# Varying a minibinder against a bacterial aspartyl protease

Let us begin with the surface the binder covered: a patch of strands, edged by loops and a little helix, on an aspartyl protease from Gammaproteobacteria. It mixed hydrophobic side chains with polar and charged ones.

Here is the target: MIKGYFNLRGELFFDIELKATDSSIVIVNALLDTGFTDWLAMNIQDIDSLGWSCIKTQEKQTAGGIIEFNHYAGTVFFDNQEMTIPVIGGGEFTHVLMGLQWLNNRRLVVDRKMDLLTLT

And here is the starting binder, 76 residues long: HKPSKKELAVEFVAVFFFFYDDMADDPEAQAKVDEIATDALQAVQANDDPDVIKAKLAEYEKQFEELLAAYKKRKQ

Structure prediction before any mutation:
Amino acid sequence: MIKGYFNLRGELFFDIELKATDSSIVIVNALLDTGFTDWLAMNIQDIDSLGWSCIKTQEKQTAGGIIEFNHYAGTVFFDNQEMTIPVIGGGEFTHVLMGLQWLNNRRLVVDRKMDLLTLT
Amino acid sequence: HKPSKKELAVEFVAVFFFFYDDMADDPEAQAKVDEIATDALQAVQANDDPDVIKAKLAEYEKQFEELLAAYKKRKQ
């Protein structure tokens, strides 16, 4: 059973461990975003500090102009397991986002009345 | 130089992004790419022998190729 927590705004957070290329471990407070369908998204500057290699740069047209999304492979520890996963980097991310792929084969419990957030 | 388990996983993530981006206008196709990739990365985690890992990843990459072929046929 993995325990998360709510912030003051009621947003859903889990702590995950990111493994930098020098093998150091960074603990981050990751926001579970059910509108994000992949694994992990985070700010490019934070990815650069971890030393993860950029695989590809993708561009997207927006009302405010062209923005870039970078593709990375990152290493995470979650639920006592080390995994290499796809990571999306962007300049506009203010949180580390966890997406829907983390819910595969798991039960998410969100109980604001009991102050309970779990993955099993 | 024989690739390590981690190098094989990184190479597979690059392959995943290639197929994922090629089908960006079809969310159902992208969801299938995500499902295959989750299974593949779990298979990498569950194995220690790079030769076994490489063979398993090749099977998942064939599934990506099949999805892309079906996607292209729908776009004709």

Every structure and outcome here was predicted by a model, and none was measured in an experiment.

The binder's first helix lay across the target's Ile55, Ala73 and Pro86, while its second ran past the target's Trp39, Met83 and Gln101. Each round mutated the running best binder and was judged against it.

## Round 1: F16Y

We assessed F16Y, and the binder was predicted to outperform the starting design. Both rings at this first-helix position rested on the target's Trp39 and Pro86, but tyrosine added a hydrogen bond to target Asp38, while binder Tyr20 lost its own. The new hydroxyl may have helped in this setting. The mutation was kept.

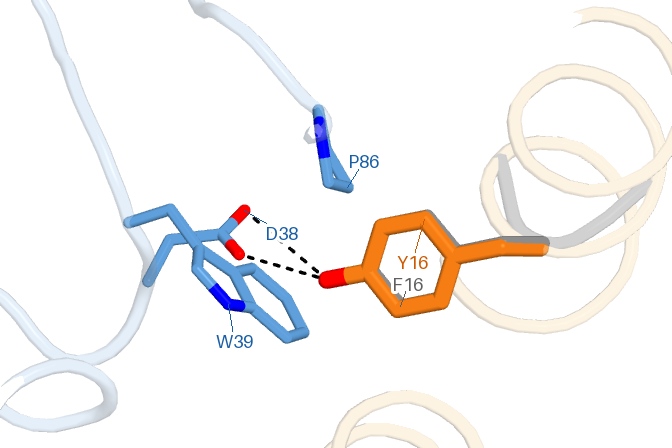
F16Y beside target Asp38, Trp39 and Pro86, with the old side chain gray, the new one orange and target residues blue. Each close-up shows one of several predicted models, with close polar atoms joined by dashes; a bond that most other predictions lack is treated as absent in the text.

## Round 2: Q45I

The model's guess was that Q45I left binding about unchanged. On the second helix, glutamine had touched the target's Gln81 and Met83, whereas isoleucine met only Met83. A better hydrophobic match perhaps offset the lost contact. The running best stood.

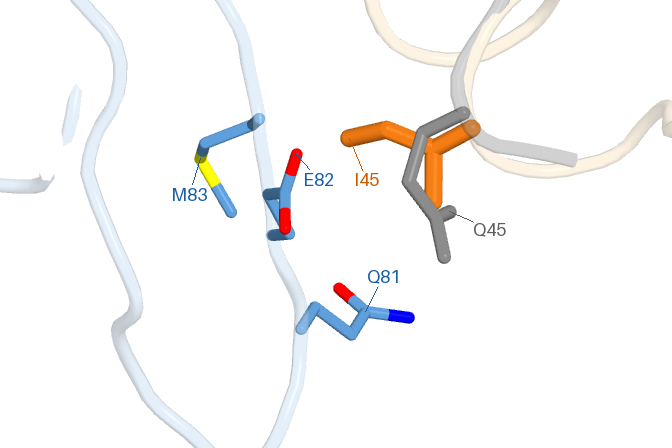
Q45I beside target Gln81, Glu82 and Met83.

## Round 3: F17W

The F17W form was predicted to grip the target more tightly. On the first helix, tryptophan kept phenylalanine's contacts with target Ile55, His71, Pro86 and Ile88, reached Val87, and hydrogen-bonded to the backbone of Tyr72. Its larger ring, with an NH to donate, plausibly suited these strands better. Nearby, binder Asp21 gained a hydrogen bond to target Gln58. The mutation was carried forward.

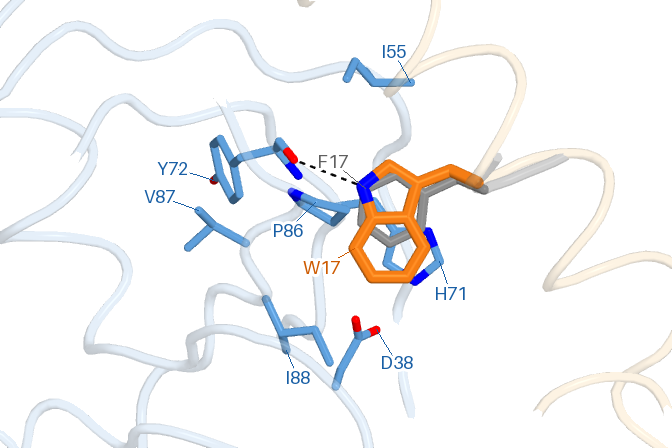
F17W among target Ile55, His71, Tyr72, Pro86, Val87 and Ile88.

## Round 4: Y20H

The Y20H mutant was expected to bind much as the running best did. From the first helix, tyrosine had only grazed the target's Thr37 and Asp38, and histidine just brushed Asp38, so there was apparently little to lose. Tyrosine stayed.

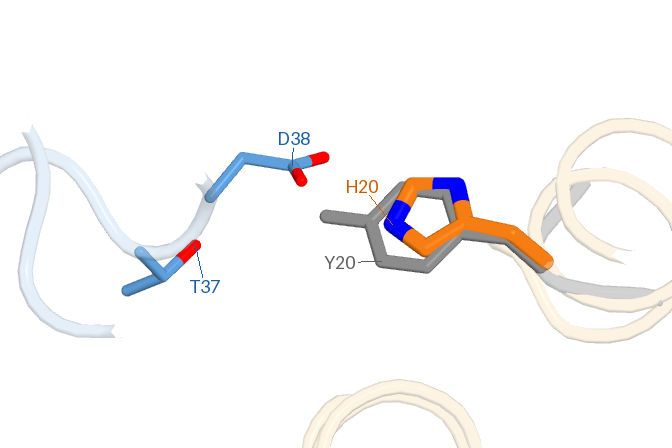
Y20H near target Thr37 and Asp38.

## Round 5: T38A

With T38A applied, predicted binding went up. Threonine on the second helix had hydrogen-bonded to the target's Gln101 and Asn104, while alanine scarcely reached them or Trp39. The contacts did not explain the gain, though alanine's preference for helices may have contributed. The mutation was kept.

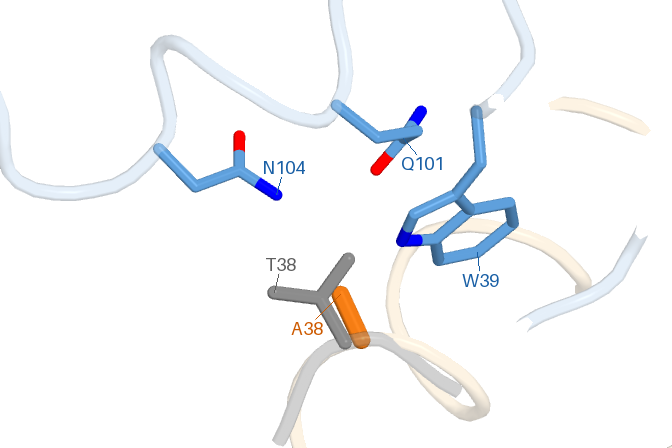
T38A near target Trp39, Gln101 and Asn104.

## Round 6: Y16R, W17Y and Q45E

A note on Y16R, W17Y and Q45E: together they sharply weakened predicted affinity. The model could not place this binder reliably, so its contacts were unknown. Replacing both rings over target Pro86 while putting a charge near target Met83 may have spoiled the fit, but no mutation could be singled out. All were dropped.

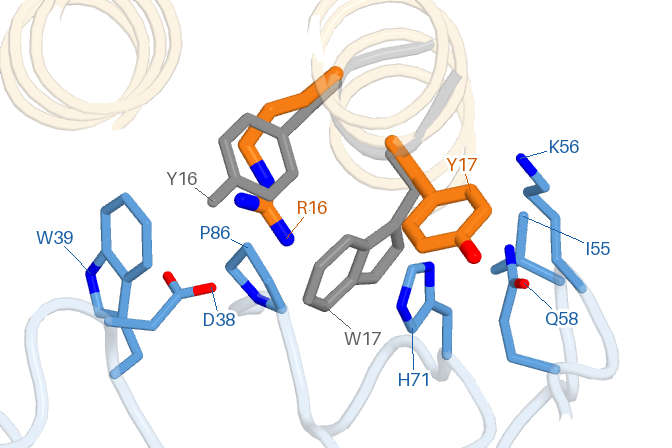
W17Y and Y16R, laid onto the earlier design's pose, near target Asp38, Trp39, His71 and Pro86.

## Round 7: W17Y, A38R and Q45Y

We assessed W17Y, A38R and Q45Y, and the computed result fell far below the running best. Binder Tyr17 hydrogen-bonded to the backbone of target Tyr72 and Val87 but lacked tryptophan's packing against Val87 and Ile88. Binder Arg38 bonded to target Gln101 and Asn104, and binder Tyr45 lost glutamine's bond to target Gln81. New hydrogen bonds evidently did not guarantee a better design, and the set was discarded.

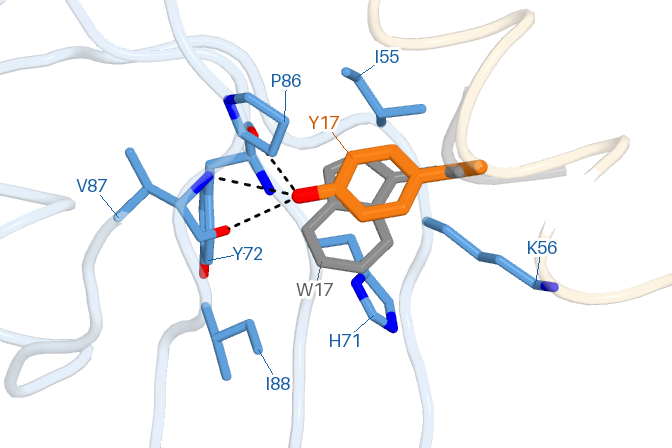
W17Y among target His71, Tyr72, Pro86, Val87 and Ile88.

## Round 8: A37F, A43F and Q45I

The model's guess was that A37F, A43F and Q45I, all on the second helix, strengthened binding. Where alanine had hardly reached target Trp39, binder Phe37 lay against both Trp39 and Pro86. Binder Ile45 touched target Gln81 and Met83 without glutamine's hydrogen bond, and binder Phe43 made no lasting contact. The new aromatic packing was a plausible cause, but it was never tested alone. All three were carried forward.

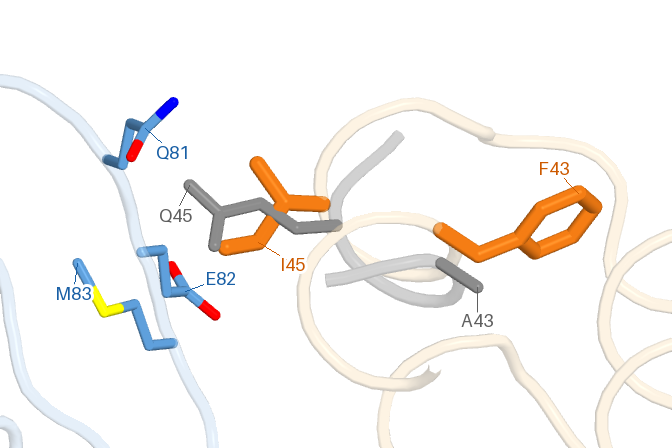
Q45I and A43F, shown with target Gln81, Glu82 and Met83.

## Round 9: V13L

The V13L mutant was expected to bind far less avidly than the running best. On the first helix, both side chains met the target's Ala73, Thr84, Ile85 and Pro86, although binder Leu41 lost touch with target Ile85. I suspect the space was too snug for leucine. Valine stayed.

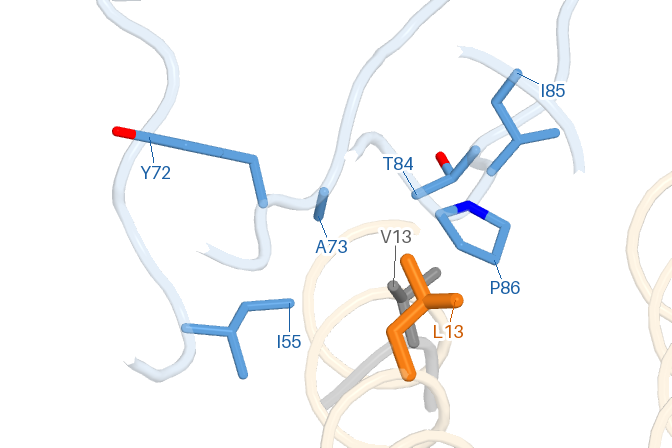
V13L against target Ala73, Thr84, Ile85 and Pro86.

## Round 10: D34N, A58D and F64L

With D34N, A58D and F64L applied, predicted binding stayed roughly flat. Asparagine on the second helix kept the contact with target Gln101 and removed a negative charge near target Asp38. The other mutations lay on the third helix, off the interface. Either the repulsion mattered little or the effects cancelled. None was kept.

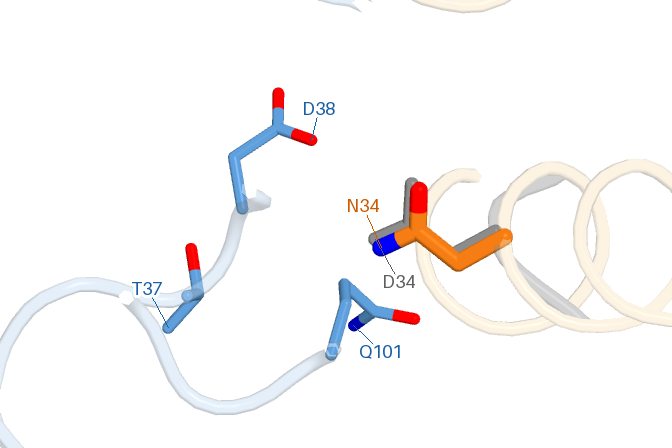
D34N near target Thr37, Asp38 and Gln101.

## Round 11: V13W, D21N and F37L

As for V13W, D21N and F37L, they greatly weakened predicted affinity. No trustworthy pose emerged. Tryptophan may have crowded valine's site, asparagine lacked the charge for aspartate's salt bridge to target Lys56, and leucine removed the ring beside target Trp39. Any of these could have mattered, and all were dropped.

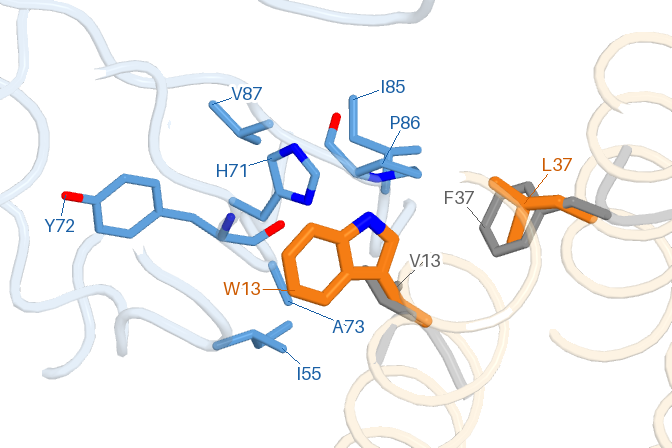
V13W and F37L, laid onto the earlier design's pose, near target Ile55, Ala73, Ile85 and Pro86.

## Round 12: V13M, W17L and F37V

We assessed V13M, W17L and F37V, and the binder was predicted to underperform by a wide margin. Its placement was again uncertain. Each replaced side chain had touched target Pro86, so lengthening one and shrinking the others may have disrupted the fit there. The running best stood.

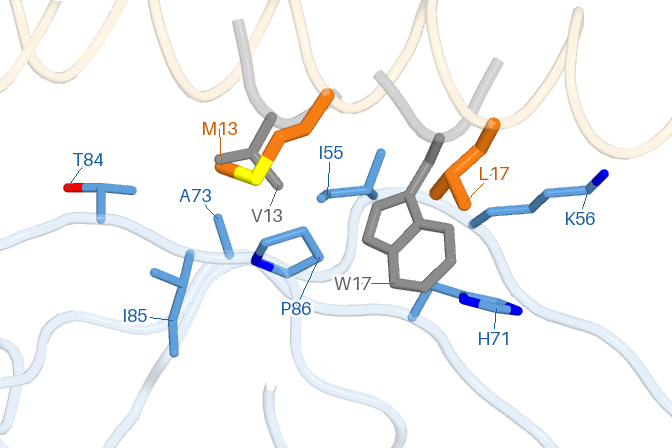
V13M and W17L, shown with target Ile55, His71, Ala73 and Pro86.

## Round 13: Y16F

The model's guess was that Y16F left binding essentially unchanged. Phenylalanine stayed against target Pro86 but lost the hydrogen bond to Asp38, while binder Trp17 gained contact with target Ile55. Recall that tyrosine had helped in round 1, so its value seemed to depend on the surrounding design. Tyrosine stayed.

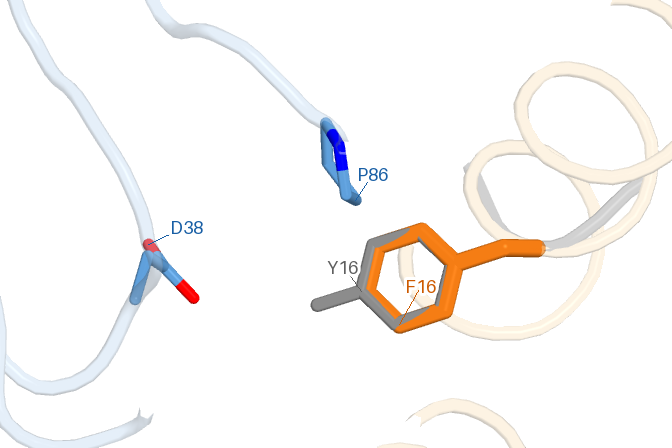
Y16F beside target Asp38 and Pro86.

## Round 14: L41F

The L41F form was predicted to grip the target less tightly. On the second helix, both residues touched the target's Trp39, Met83 and Ile85, so the contacts offered no explanation. Perhaps a flat ring fitted less comfortably than leucine, which was retained.

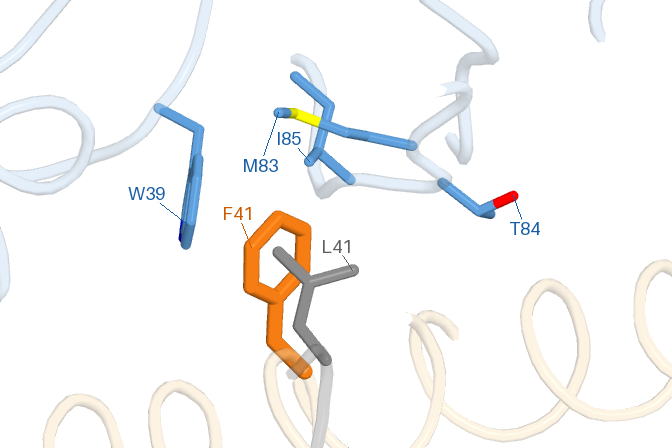
L41F against target Trp39, Met83 and Ile85.

## Round 15: K6Q, F37W and L41P

The K6Q, F37W and L41P mutant was expected to bind less avidly. On the first helix, binder Gln6 kept lysine's hydrogen bond to target Thr75 and added one to Thr84. Binder Trp37 and Pro41 kept their predecessors' partners. Proline may have strained the second helix, though its effect was not isolated. The set was dropped.

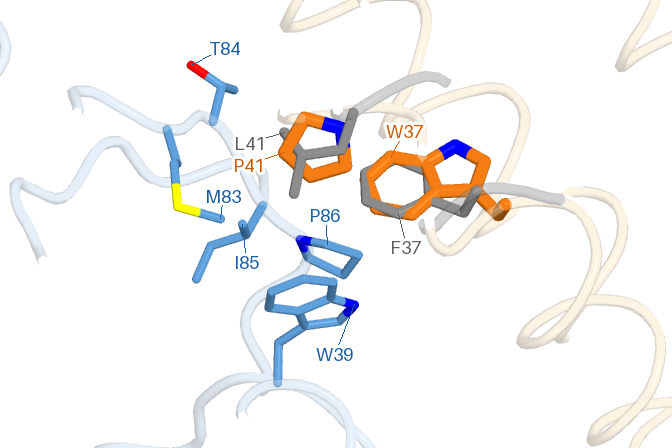
L41P and F37W near target Trp39, Met83, Ile85 and Pro86.

## Round 16: L41R

With L41R applied, predicted binding fell steeply. Arginine still touched the target's Trp39 but lost leucine's contacts with Met83 and Ile85. A charged side chain was probably ill suited to this hydrophobic patch. Leucine stayed.

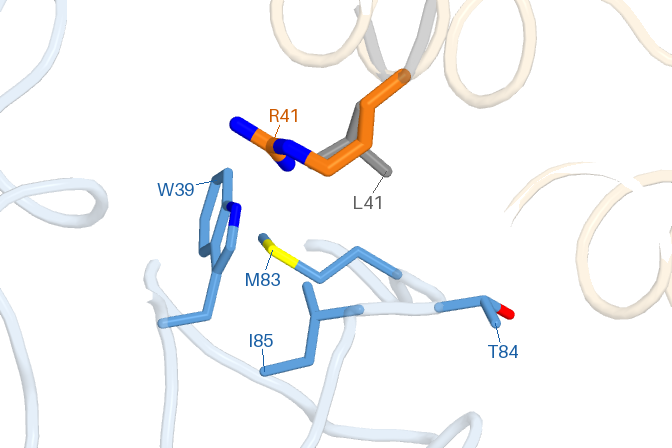
L41R near target Trp39, Met83 and Ile85.

## Round 17: I45M

A note on I45M: it left predicted affinity about as it was. Methionine kept isoleucine's contacts with target Gln81 and Met83 and also reached Glu82, to no evident benefit. This position seemed tolerant, and isoleucine stayed.

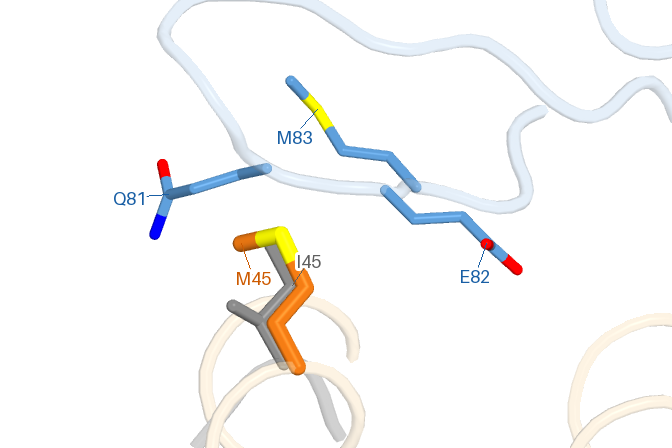
I45M beside target Gln81, Glu82 and Met83.

## Round 18: Y20Q

We assessed Y20Q, and the binder was predicted to perform like the running best. Glutamine gave up tyrosine's faint contact with target Thr37 and Asp38, and binder Tyr16 lost its hydrogen bond to that aspartate. That bond again looked dispensable. The mutation was not kept.

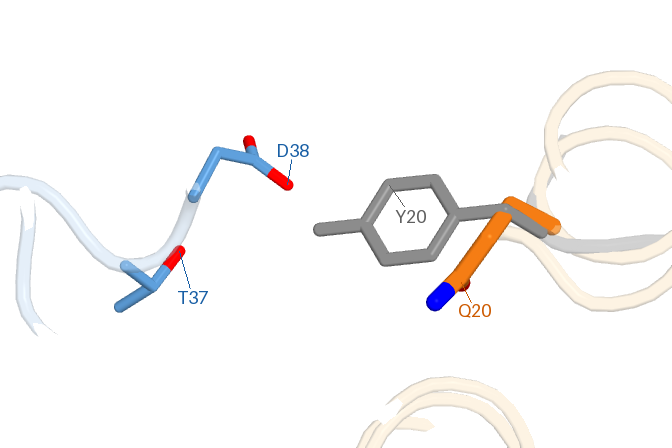
Y20Q, shown with target Thr37 and Asp38.

## The overall best design

The best design came from round 8 and carried F16Y, F17W, A37F, T38A, A43F and Q45I. Its predicted binding was far better than the starting design's, and its interface was modelled with confidence.

Here is its sequence: HKPSKKELAVEFVAVYWFFYDDMADDPEAQAKVDEIFADALQFVIANDDPDVIKAKLAEYEKQFEELLAAYKKRKQ

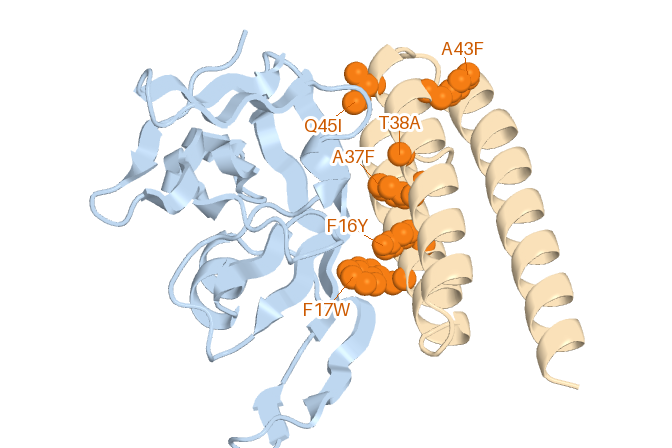
The whole final complex, with the target pale blue, the binder pale orange and side chains that differ from the start as orange spheres.

## What this target wanted from a binder

The predictions favored close hydrophobic packing around the target's Pro86 and Trp39. On the binder's first helix, that meant a compact valine at 13, an aromatic ring at 16, and a tryptophan at 17 that both packed and bonded to the target's backbone. On the second, it meant leucine at 41 and alanine at 38, with phenylalanine at 37 a likely contributor.

Binder Lys6 and Asp21 supplied polar links, to target Thr75 and to target Lys56 and His71 respectively, though neither was varied alone. Binder positions 20 and 45 accepted several side chains.

The predictions argued against extra bulk at binder position 13 and against a ring or a positive charge at 41. Less directly, because other mutations came along, they also disfavored proline at 41 and smaller replacements for the rings at 17 and 37. Overall, they seemed to favor a well-fitting side chain over an extra hydrogen bond.